Recognizing a charged helix and its neighboring loop: a three-helix minibinder on a DUF2726 domain

The target is a DUF2726 domain-containing protein from Aeromonas, and the sequence shown may be a single domain of it. The binder is a minibinder of 82 residues. The surface it covers is built mainly from one target helix, the short loop that follows it and the strand after that, with a second helix at the edge. It is a strongly basic surface, rich in arginine, with small greasy patches between the charges. Both the structures and the binding outcomes described here are computed; nothing has been measured.

Target sequence: MVFGMKNNNKKSAYISSVPLNPLEMVFLNWIFESVPGRVVFPKIKLTDFVKQNQAAGGIVGPARAKLNSFLFLEECCVDFLICDSSFNPICAIDLVGNKDGRSKTHERRKARALIEAGIRHAIIDPRGNPEEKKGLIRNFSK
Starting binder sequence: SLSELEGDVDLSNPEEIEAVLQDLVEQGVVDLEGDANIFKFILEASERGDVEEVMYLLKVLLDPDDDEGVVEIIRRVQAAAQ

A model of the two together, with the target as the first chain:
Amino acid sequence: MVFGMKNNNKKSAYISSVPLNPLEMVFLNWIFESVPGRVVFPKIKLTDFVKQNQAAGGIVGPARAKLNSFLFLEECCVDFLICDSSFNPICAIDLVGNKDGRSKTHERRKARALIEAGIRHAIIDPRGNPEEKKGLIRNFSK
Amino acid sequence: SLSELEGDVDLSNPEEIEAVLQDLVEQGVVDLEGDANIFKFILEASERGDVEEVMYLLKVLLDPDDDEGVVEIIRRVQAAAQ
Repeated sequence: MVFGMKNNNKKSAYISSVPLNPLEMVFLNWIFESVPGRVVFPKIKLTDFVKQNQAAGGIVGPARAKLNSFLFLEECCVDFLICDSSFNPICAIDLVGNKDGRSKTHERRKARALIEAGIRHAIIDPRGNPEEKKGLIRNFSK
Repeated sequence: SLSELEGDVDLSNPEEIEAVLQDLVEQGVVDLEGDANIFKFILEASERGDVEEVMYLLKVLLDPDDDEGVVEIIRRVQAAAQ
């Protein structure tokens, strides 16, 4: 077929891109293999699944003051969110190296928000022994 | 660091970790109700023997200026409990 062989995209304003890097794609497959009954969302914003608790009895405390800025949550994402079959969040995973541009305090505030919401947070290096990484995925997804 | 704290408390011993968390609450460093989920996760990690996770969660809980700040805070509250 002569026509339709290739569109060179020289005039297209937009092109498609693979949404995950190679290590993220490998890790996503490990999630599928490790916890096949779970739902997973790669690269999800915290505001999609974490909300300020307006009904909380305590209004002000050191930890809650650090989380009072809703704008902070809008800047946060996780590499993977693992949910149960009803889409309830269980565990959020960040890969080593994906957050190198963020301060320790920023990442601790993010982790605290997740944990206060009852969501486990794991930082996992995707390099090394795959069976060890799959074990970590299973442990945090329980 | 993990090695420095292991001289003061066994991170893989949930009873010792629970005592540290109780001392932190008593000294007003942390909030029992507001920090309940992180206490739960710390104790669960300690029960599994995952000392690196225990240390990570302690850093999230205490947010020290440096890694040695966790050790200093814990030593202070343990001494005050005497």

On the target, the helix contributes K104, R108, A111, R112, I115 and E116, the loop G118 and I119, and the strand R120 and H121. N139 and F140 lie on the second helix. In the starting design, binder acids answer target arginines: D35 pairs with R112, E44 with R120 and D63 with R108. Between them, binder residues I38 and F41 cover I115, while the side chain of N37 hydrogen-bonds to the backbone of I115 and E116.

Trial 1 makes N37E/L61Y in the starting design, which is the first parent. Here is the call for N37E/L61Y: predicted binding is down, by a large margin. N37 sits on binder helix 3, and L61, on helix 4, gives a backbone hydrogen bond to target R112. The variant has no trustworthy modelled placement, so its new contacts cannot be read. Glutamate would bring a negative charge close to target E116, a plausible cost, but the two mutations are not separated. The parent stays.

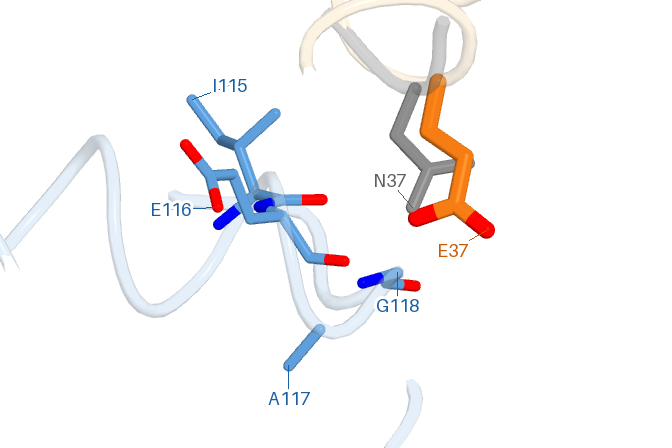
N37E laid onto the earlier design's pose, with the old side chain gray, the new one orange and target residues I115, E116, A117 and G118 blue. The close-ups each come from a single predicted structure, whose polar contacts are dashed; a bond that most other predictions lack is treated as absent in the text.

Trial 2 makes G34A/I38F in the starting design. The G34A/I38F mutation boosts predicted affinity for the target, and the gain is large. Position 34 is in the loop before helix 3, where alanine now makes a backbone hydrogen bond to target R64. Position 38 is on helix 3: isoleucine touches I115 alone, whereas phenylalanine covers both I115 and R112. Binder L57 also reaches I115, while N37 loses its contacts there. The broader aromatic face probably suits this mixed greasy and basic patch, though the share owed to G34A is unknown. The double mutant becomes the parent.

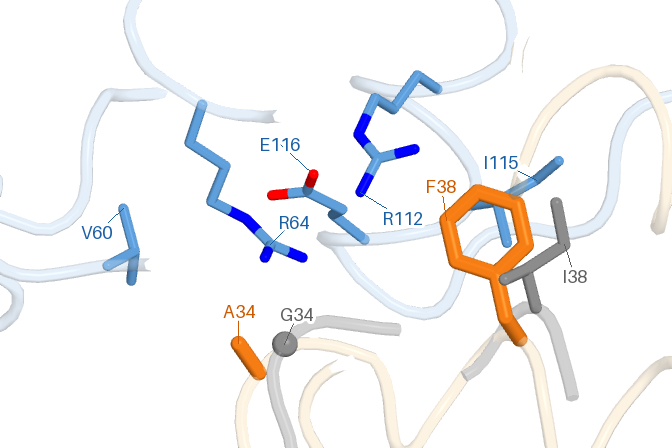
G34A/I38F beside target residues V60, R64, R112, I115 and E116.

Trial 3 makes N37Y/L61Y in the new parent. The N37Y/L61Y variant's predicted binding to the target underperforms the running best by a wide margin. In this parent, N37 hydrogen-bonds to the backbone of target E116 and rests against G118. The model finds no dependable arrangement for the variant. Tyrosine is polar but much larger than asparagine, so crowding is a reasonable suspicion; L61Y, however, is present again and may share the blame. The parent is unchanged.

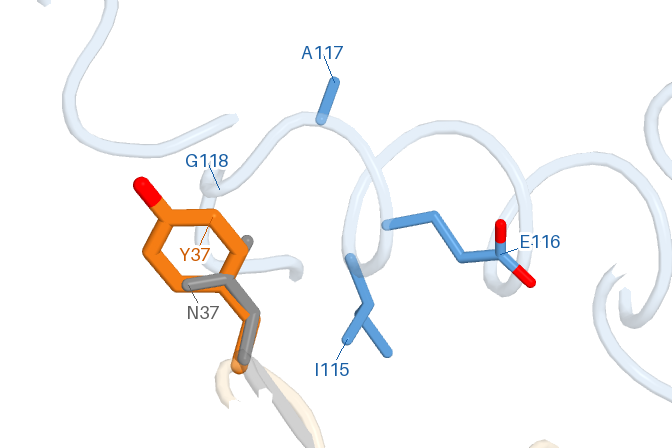
N37Y near target residues I115, E116, A117 and G118.

Trial 4 makes N37L, alone, in the same parent. N37L weakens predicted binding to the target, again by a large margin. Here no second mutation clouds the result. Leucine is close to asparagine in size, but its side chain cannot hydrogen-bond to the backbone of E116. That loss is the likeliest reason for the fall, although the complex is too poorly defined to show what replaces it. The parent carries on.

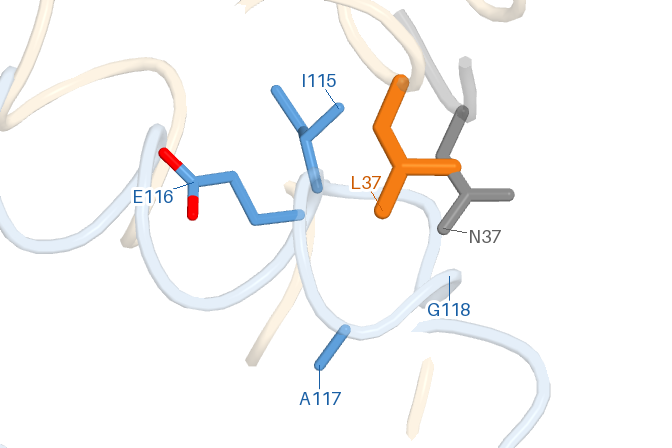
N37L laid onto the earlier design's pose, with target residues I115, E116, A117 and G118.

Trial 5 makes Y56H in the parent. Here is the call for Y56H: predicted binding is up, by a clear but not dramatic step. Position 56 is on binder helix 4, at the edge facing the target's strand. Tyrosine hydrogen-bonds to target H121 and lies against I123; histidine gives up the first contact and keeps only a trace of the second. Elsewhere, binder K40 now lies near R120, a pairing of like charges. None of this accounts for the improvement, so the reason stays open. Y56H joins the parent.

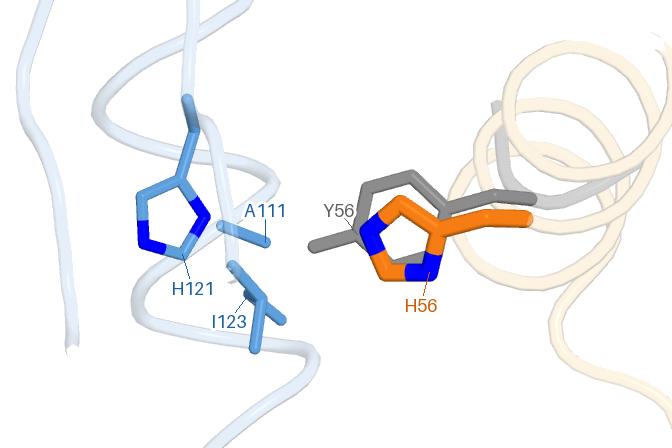
Y56H near target residues A111, H121 and I123.

Trial 6 makes L57V in the updated parent. The L57V mutation spares predicted affinity for the target, leaving it about the same. Position 57 is on helix 4 and lies against I115. Valine, shorter by one carbon but just as greasy, still covers that residue, which probably explains the tolerance. Around it, a salt bridge from binder D67 to target K104 disappears, and N37 gains a hydrogen bond to the backbone of I115. With no predicted gain, the parent keeps leucine.

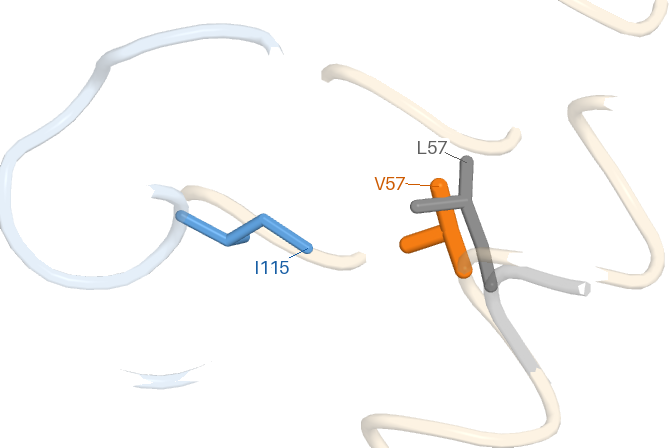
L57V against target residue I115.

Trial 7 makes F38I/K59N in the parent. The F38I/K59N variant's predicted binding to the target underperforms the running best, and by a large margin. F38I restores the side chain of the starting design: isoleucine still meets I115 but no longer covers R112. K59, on helix 4, only grazes target R108, as does its asparagine replacement. Contacts from L57 to I115 and from D67 to K104 and R108 also vanish. The smaller side chain at 38 is the more likely culprit, in line with the earlier gain from I38F, but the pair is not separated. The parent stands.

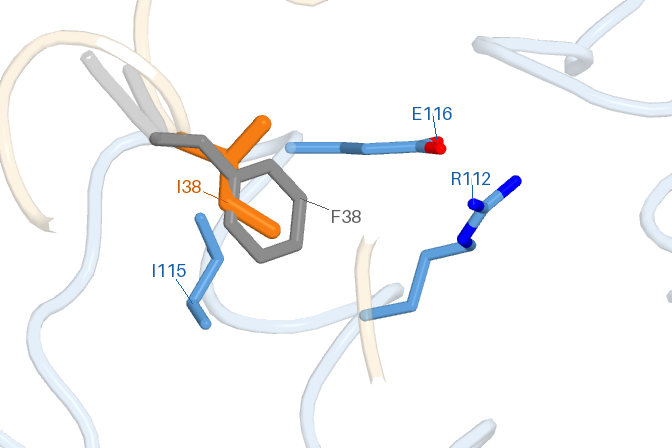
F38I beside target residues R112, I115 and E116.

Trial 8 makes F38Y/E44R in the parent. F38Y/E44R weakens predicted binding to the target, and the drop is large. Both positions are on helix 3. E44 forms a salt bridge with target R120, and arginine there would set positive charge against positive charge. Tyrosine at 38 keeps the aromatic ring but adds a polar hydroxyl. The charge reversal is the easier of the two to fault, yet no reliable pose exists to confirm it, and neither mutation is tested alone. The parent remains.

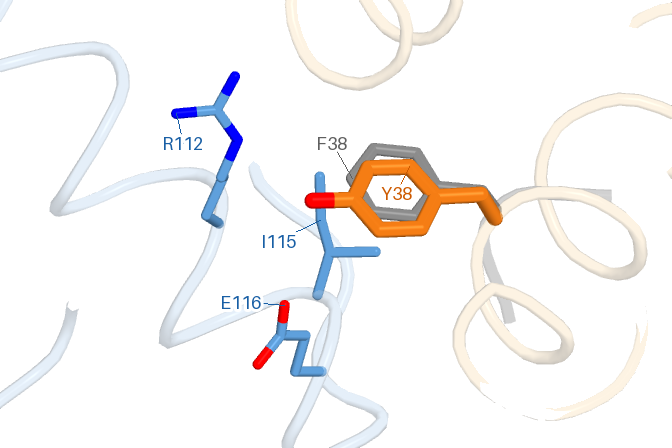
F38Y beside target residues R112, I115 and E116.

Trial 9 makes F41Q, alone, in the parent. Here is the call for F41Q: predicted binding is down, far below the parent. F41 is on helix 3 and spans four target residues, I115, G118, I119 and R120. Glutamine keeps only R120. Other contacts shift: binder E53 takes over the salt bridge to R120 that E44 had held, and V60 reaches I115. These do not make up the deficit, probably because a polar side chain covers the two isoleucines poorly. The parent keeps phenylalanine.

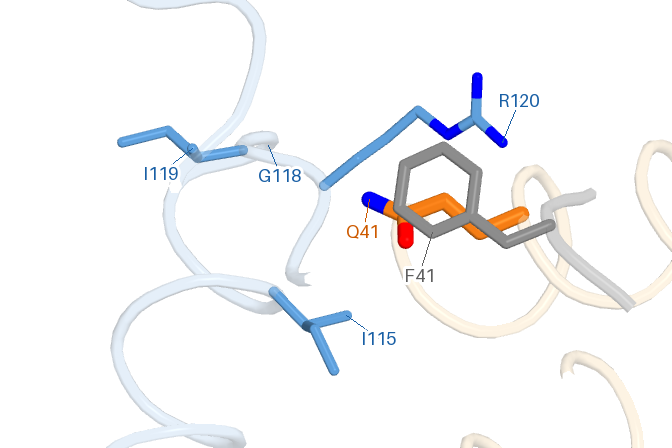
F41Q near target residues I115, G118, I119 and R120.

Trial 10 makes N37W, alone, in the parent. The N37W mutation compromises predicted affinity for the target severely. The parent's asparagine touches I115 and G118 and hydrogen-bonds to the backbone of E116. Tryptophan is far bulkier, and may simply not fit where asparagine does; the modelled complex is too uncertain to show where it goes. The parent is kept.

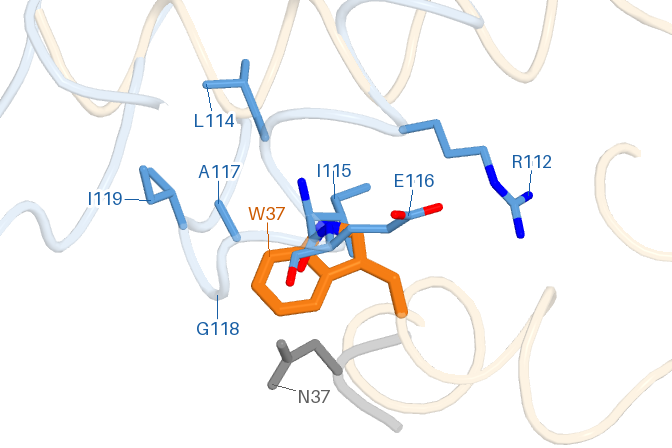
N37W laid onto the earlier design's pose, with target residues R112, L114, I115, E116, A117, G118 and I119.

Trial 11 makes F41R/K59F in the parent. The F41R/K59F variant's predicted binding to the target underperforms the running best by a large margin. Arginine at 41 would put a positive charge beside target R120 in place of a greasy ring, a likely source of trouble. K59F exchanges a lysine at the fringe, near R108, for an aromatic. The prediction settles on no firm pose, and K59F may contribute. The parent holds.

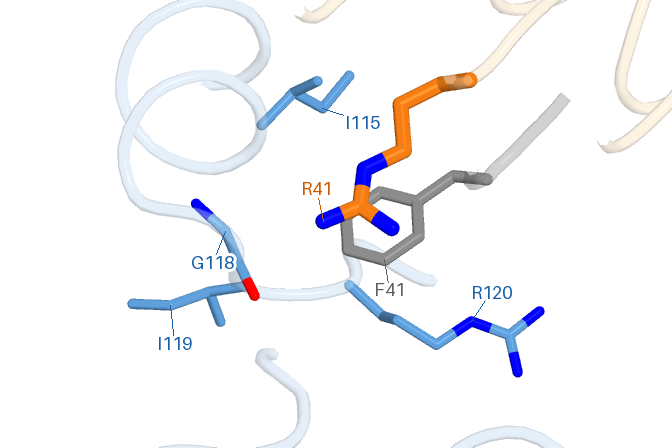
F41R near target residues I115, G118, I119 and R120.

Trial 12 makes D50T/L61I in the parent. D50T/L61I weakens predicted binding to the target, once more by a large margin. D50 is in a loop with no lasting contact to the target. L61 keeps its backbone hydrogen bond to R112 when it becomes isoleucine. The contacts therefore do not explain the fall, nor do they show which mutation causes it. The parent does not change.

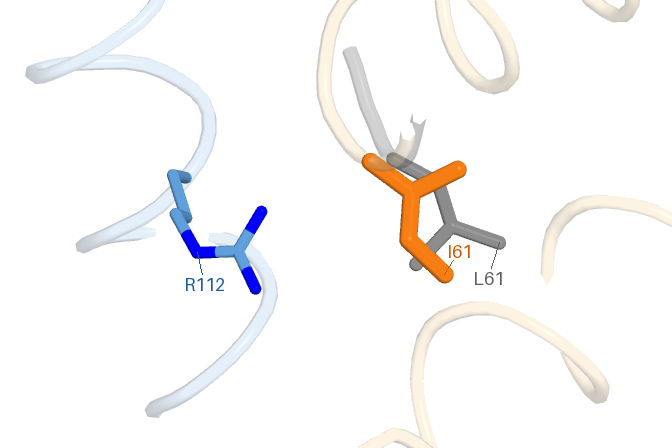
L61I beside target residue R112.

Trial 13 makes G7A/P64V in the parent. Here is the call for G7A/P64V: predicted binding is up, by a plain step. G7 is on helix 1, away from the target. P64, in the loop after helix 4, lies against R108 and hydrogen-bonds to it through its backbone; valine barely reaches it. Binder acids rearrange nearby: D67 releases K104 and R108, while D65 forms a salt bridge with R108. That new pairing may help offset the losses, but the contacts do not clearly explain a net gain, and G7A may matter too. Both mutations enter the parent.

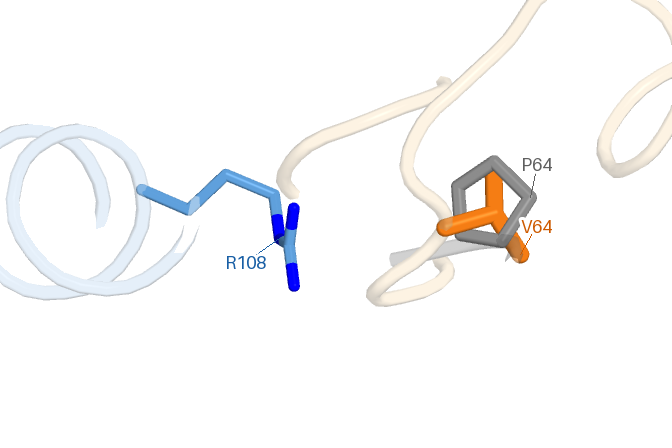
P64V near target residue R108.

Trial 14 makes L2E/D8G in the newest parent. The L2E/D8G mutation compromises predicted affinity for the target, plainly though not drastically. Both positions are on helix 1 and touch nothing on the target before or after. At the interface, E44 loses its salt bridge to R120, while R48 and D50 gain hydrogen bonds to N139. The lost charge pairing may contribute, but how changes so far away would cause it is not evident. The parent stays as it was.

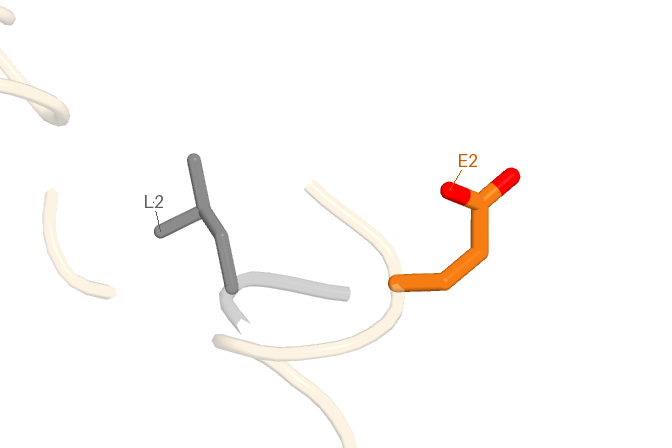
L2E, with the old binder laid onto the new pose and no target residue close enough to be drawn.

Trial 15 makes L57Q/L61Q in the parent. The L57Q/L61Q variant's predicted binding to the target underperforms the running best by a large margin. Both leucines are on helix 4. L57 covers I115, and glutamine, being polar, is a poor match for that greasy contact. L61 meets the target through its backbone, so the effect of its new side chain is harder to judge. No credible pose emerges, and the two effects cannot be split. The parent persists.

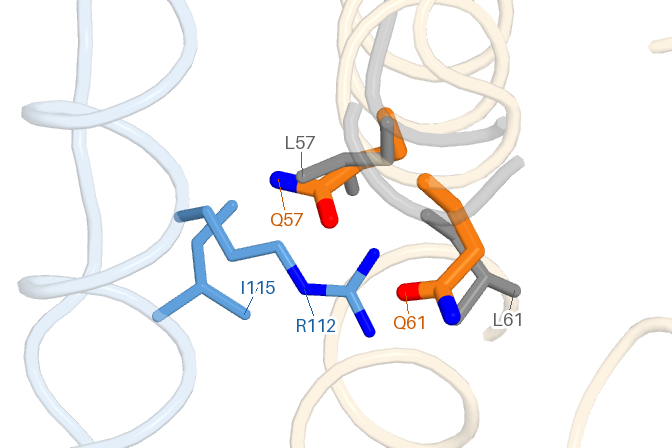
L57Q/L61Q near target residues R112 and I115.

Trial 16 makes K40E/D63T in the parent. K40E/D63T weakens predicted binding to the target, and heavily. K40, on helix 3, lies near R120 with the same charge; glutamate ends that proximity but finds no steady partner. D63, in the loop after helix 4, has a salt bridge with R108, and threonine merely grazes R108 and R112. Losing that charge pair is the likelier cause, although K40E is not cleared. The parent is retained.

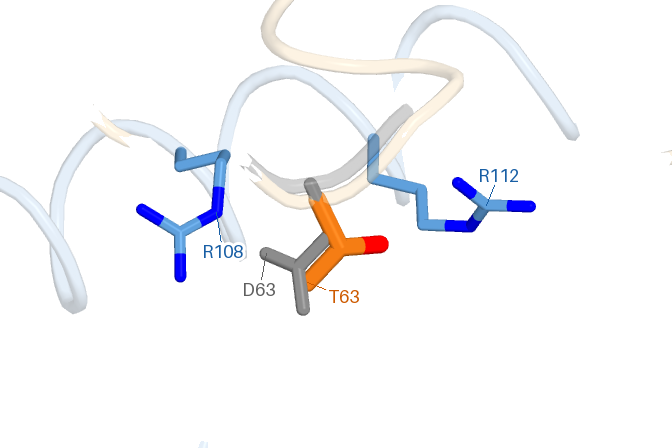
D63T near target residues R108 and R112.

Trial 17 makes Q22E in the parent. Here is the call for Q22E: predicted binding is flat. Q22 is on helix 2, clear of the target, and glutamate there makes no contact either. A change of charge this far from the interface seems to pass unnoticed. The parent keeps glutamine.

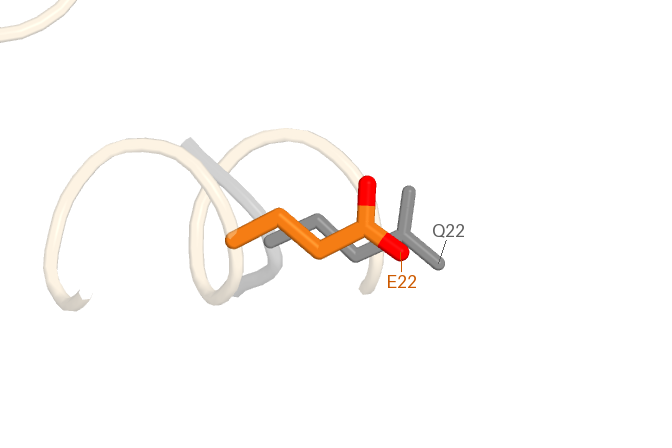
Q22E, with no target residue close enough to be drawn.

Trial 18 makes L32R in the parent. The L32R mutation spares predicted affinity for the target, which stays about the same. L32 is in the loop before helix 3 and has no steady contact with the target; nor does arginine. The swap from greasy to charged is large, but it happens off the interface. The parent keeps leucine.

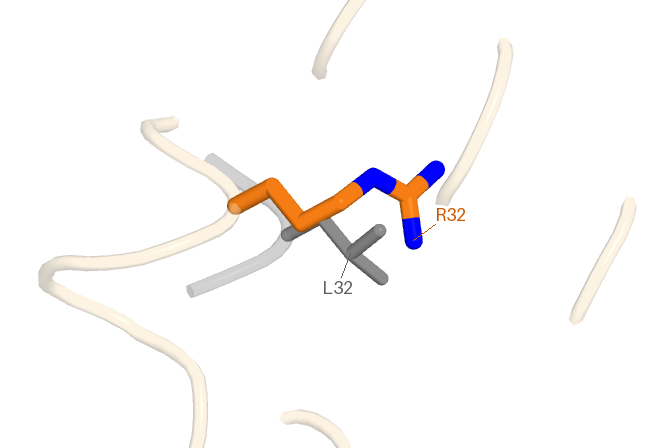
L32R, with no target residue close enough to be drawn.

The best design overall is therefore the parent set in trial 13, which carries G7A, G34A, I38F, Y56H and P64V. Its predicted binding is far better than that of the starting design.

Final binder sequence: SLSELEADVDLSNPEEIEAVLQDLVEQGVVDLEADANFFKFILEASERGDVEEVMHLLKVLLDVDDDEGVVEIIRRVQAAAQ

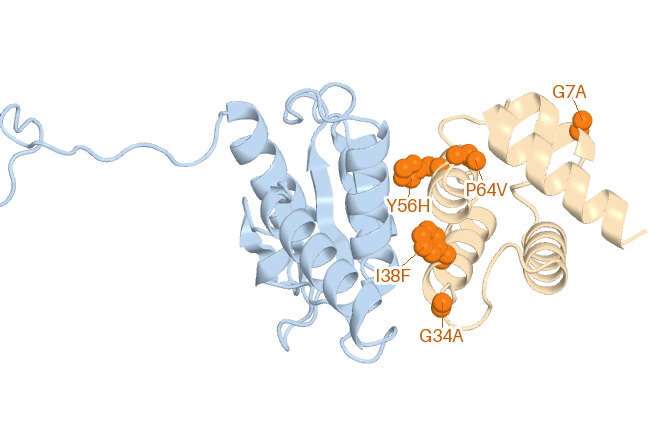
The whole final complex, with the target pale blue, the binder pale orange and the side chains that differ from the start shown as orange spheres.

What this target wants, as far as the predictions show, is a greasy center framed by acids. At the center is target I115, covered by binder F38, F41 and L57. Position 41 favors a large greasy aromatic: glutamine alone is costly there, and arginine fails in company with K59F. Position 38 also favors phenylalanine, which spans I115 and R112, though every test of it came with a partner mutation. Position 57 accepts leucine or valine; glutamine looks unwise but was tried only alongside L61Q.

Position 37 calls for asparagine, small, polar and uncharged, and able to reach the backbone of E116. Leucine and tryptophan each fail alone, and glutamate and tyrosine fail together with L61Y. Leucine at 61 is best left in place, since every variant containing a replacement falls far behind, but none isolates it.

Around the center, the predictions favor acids facing the target's arginines: D35 toward R112, E44 toward R120, and D63 and D65 toward R108. Neutral or positive replacements at 44 and 63 look risky, though neither was tested alone. At position 56, histidine is favored over tyrosine for reasons the contacts do not reveal.

Positions off the interface, such as 22 and 32, tolerate change, but distance is no guarantee, as L2E/D8G shows. Above all, avoid polar or positive side chains in the greasy center, bulk at position 37, and the loss of acids that face arginine.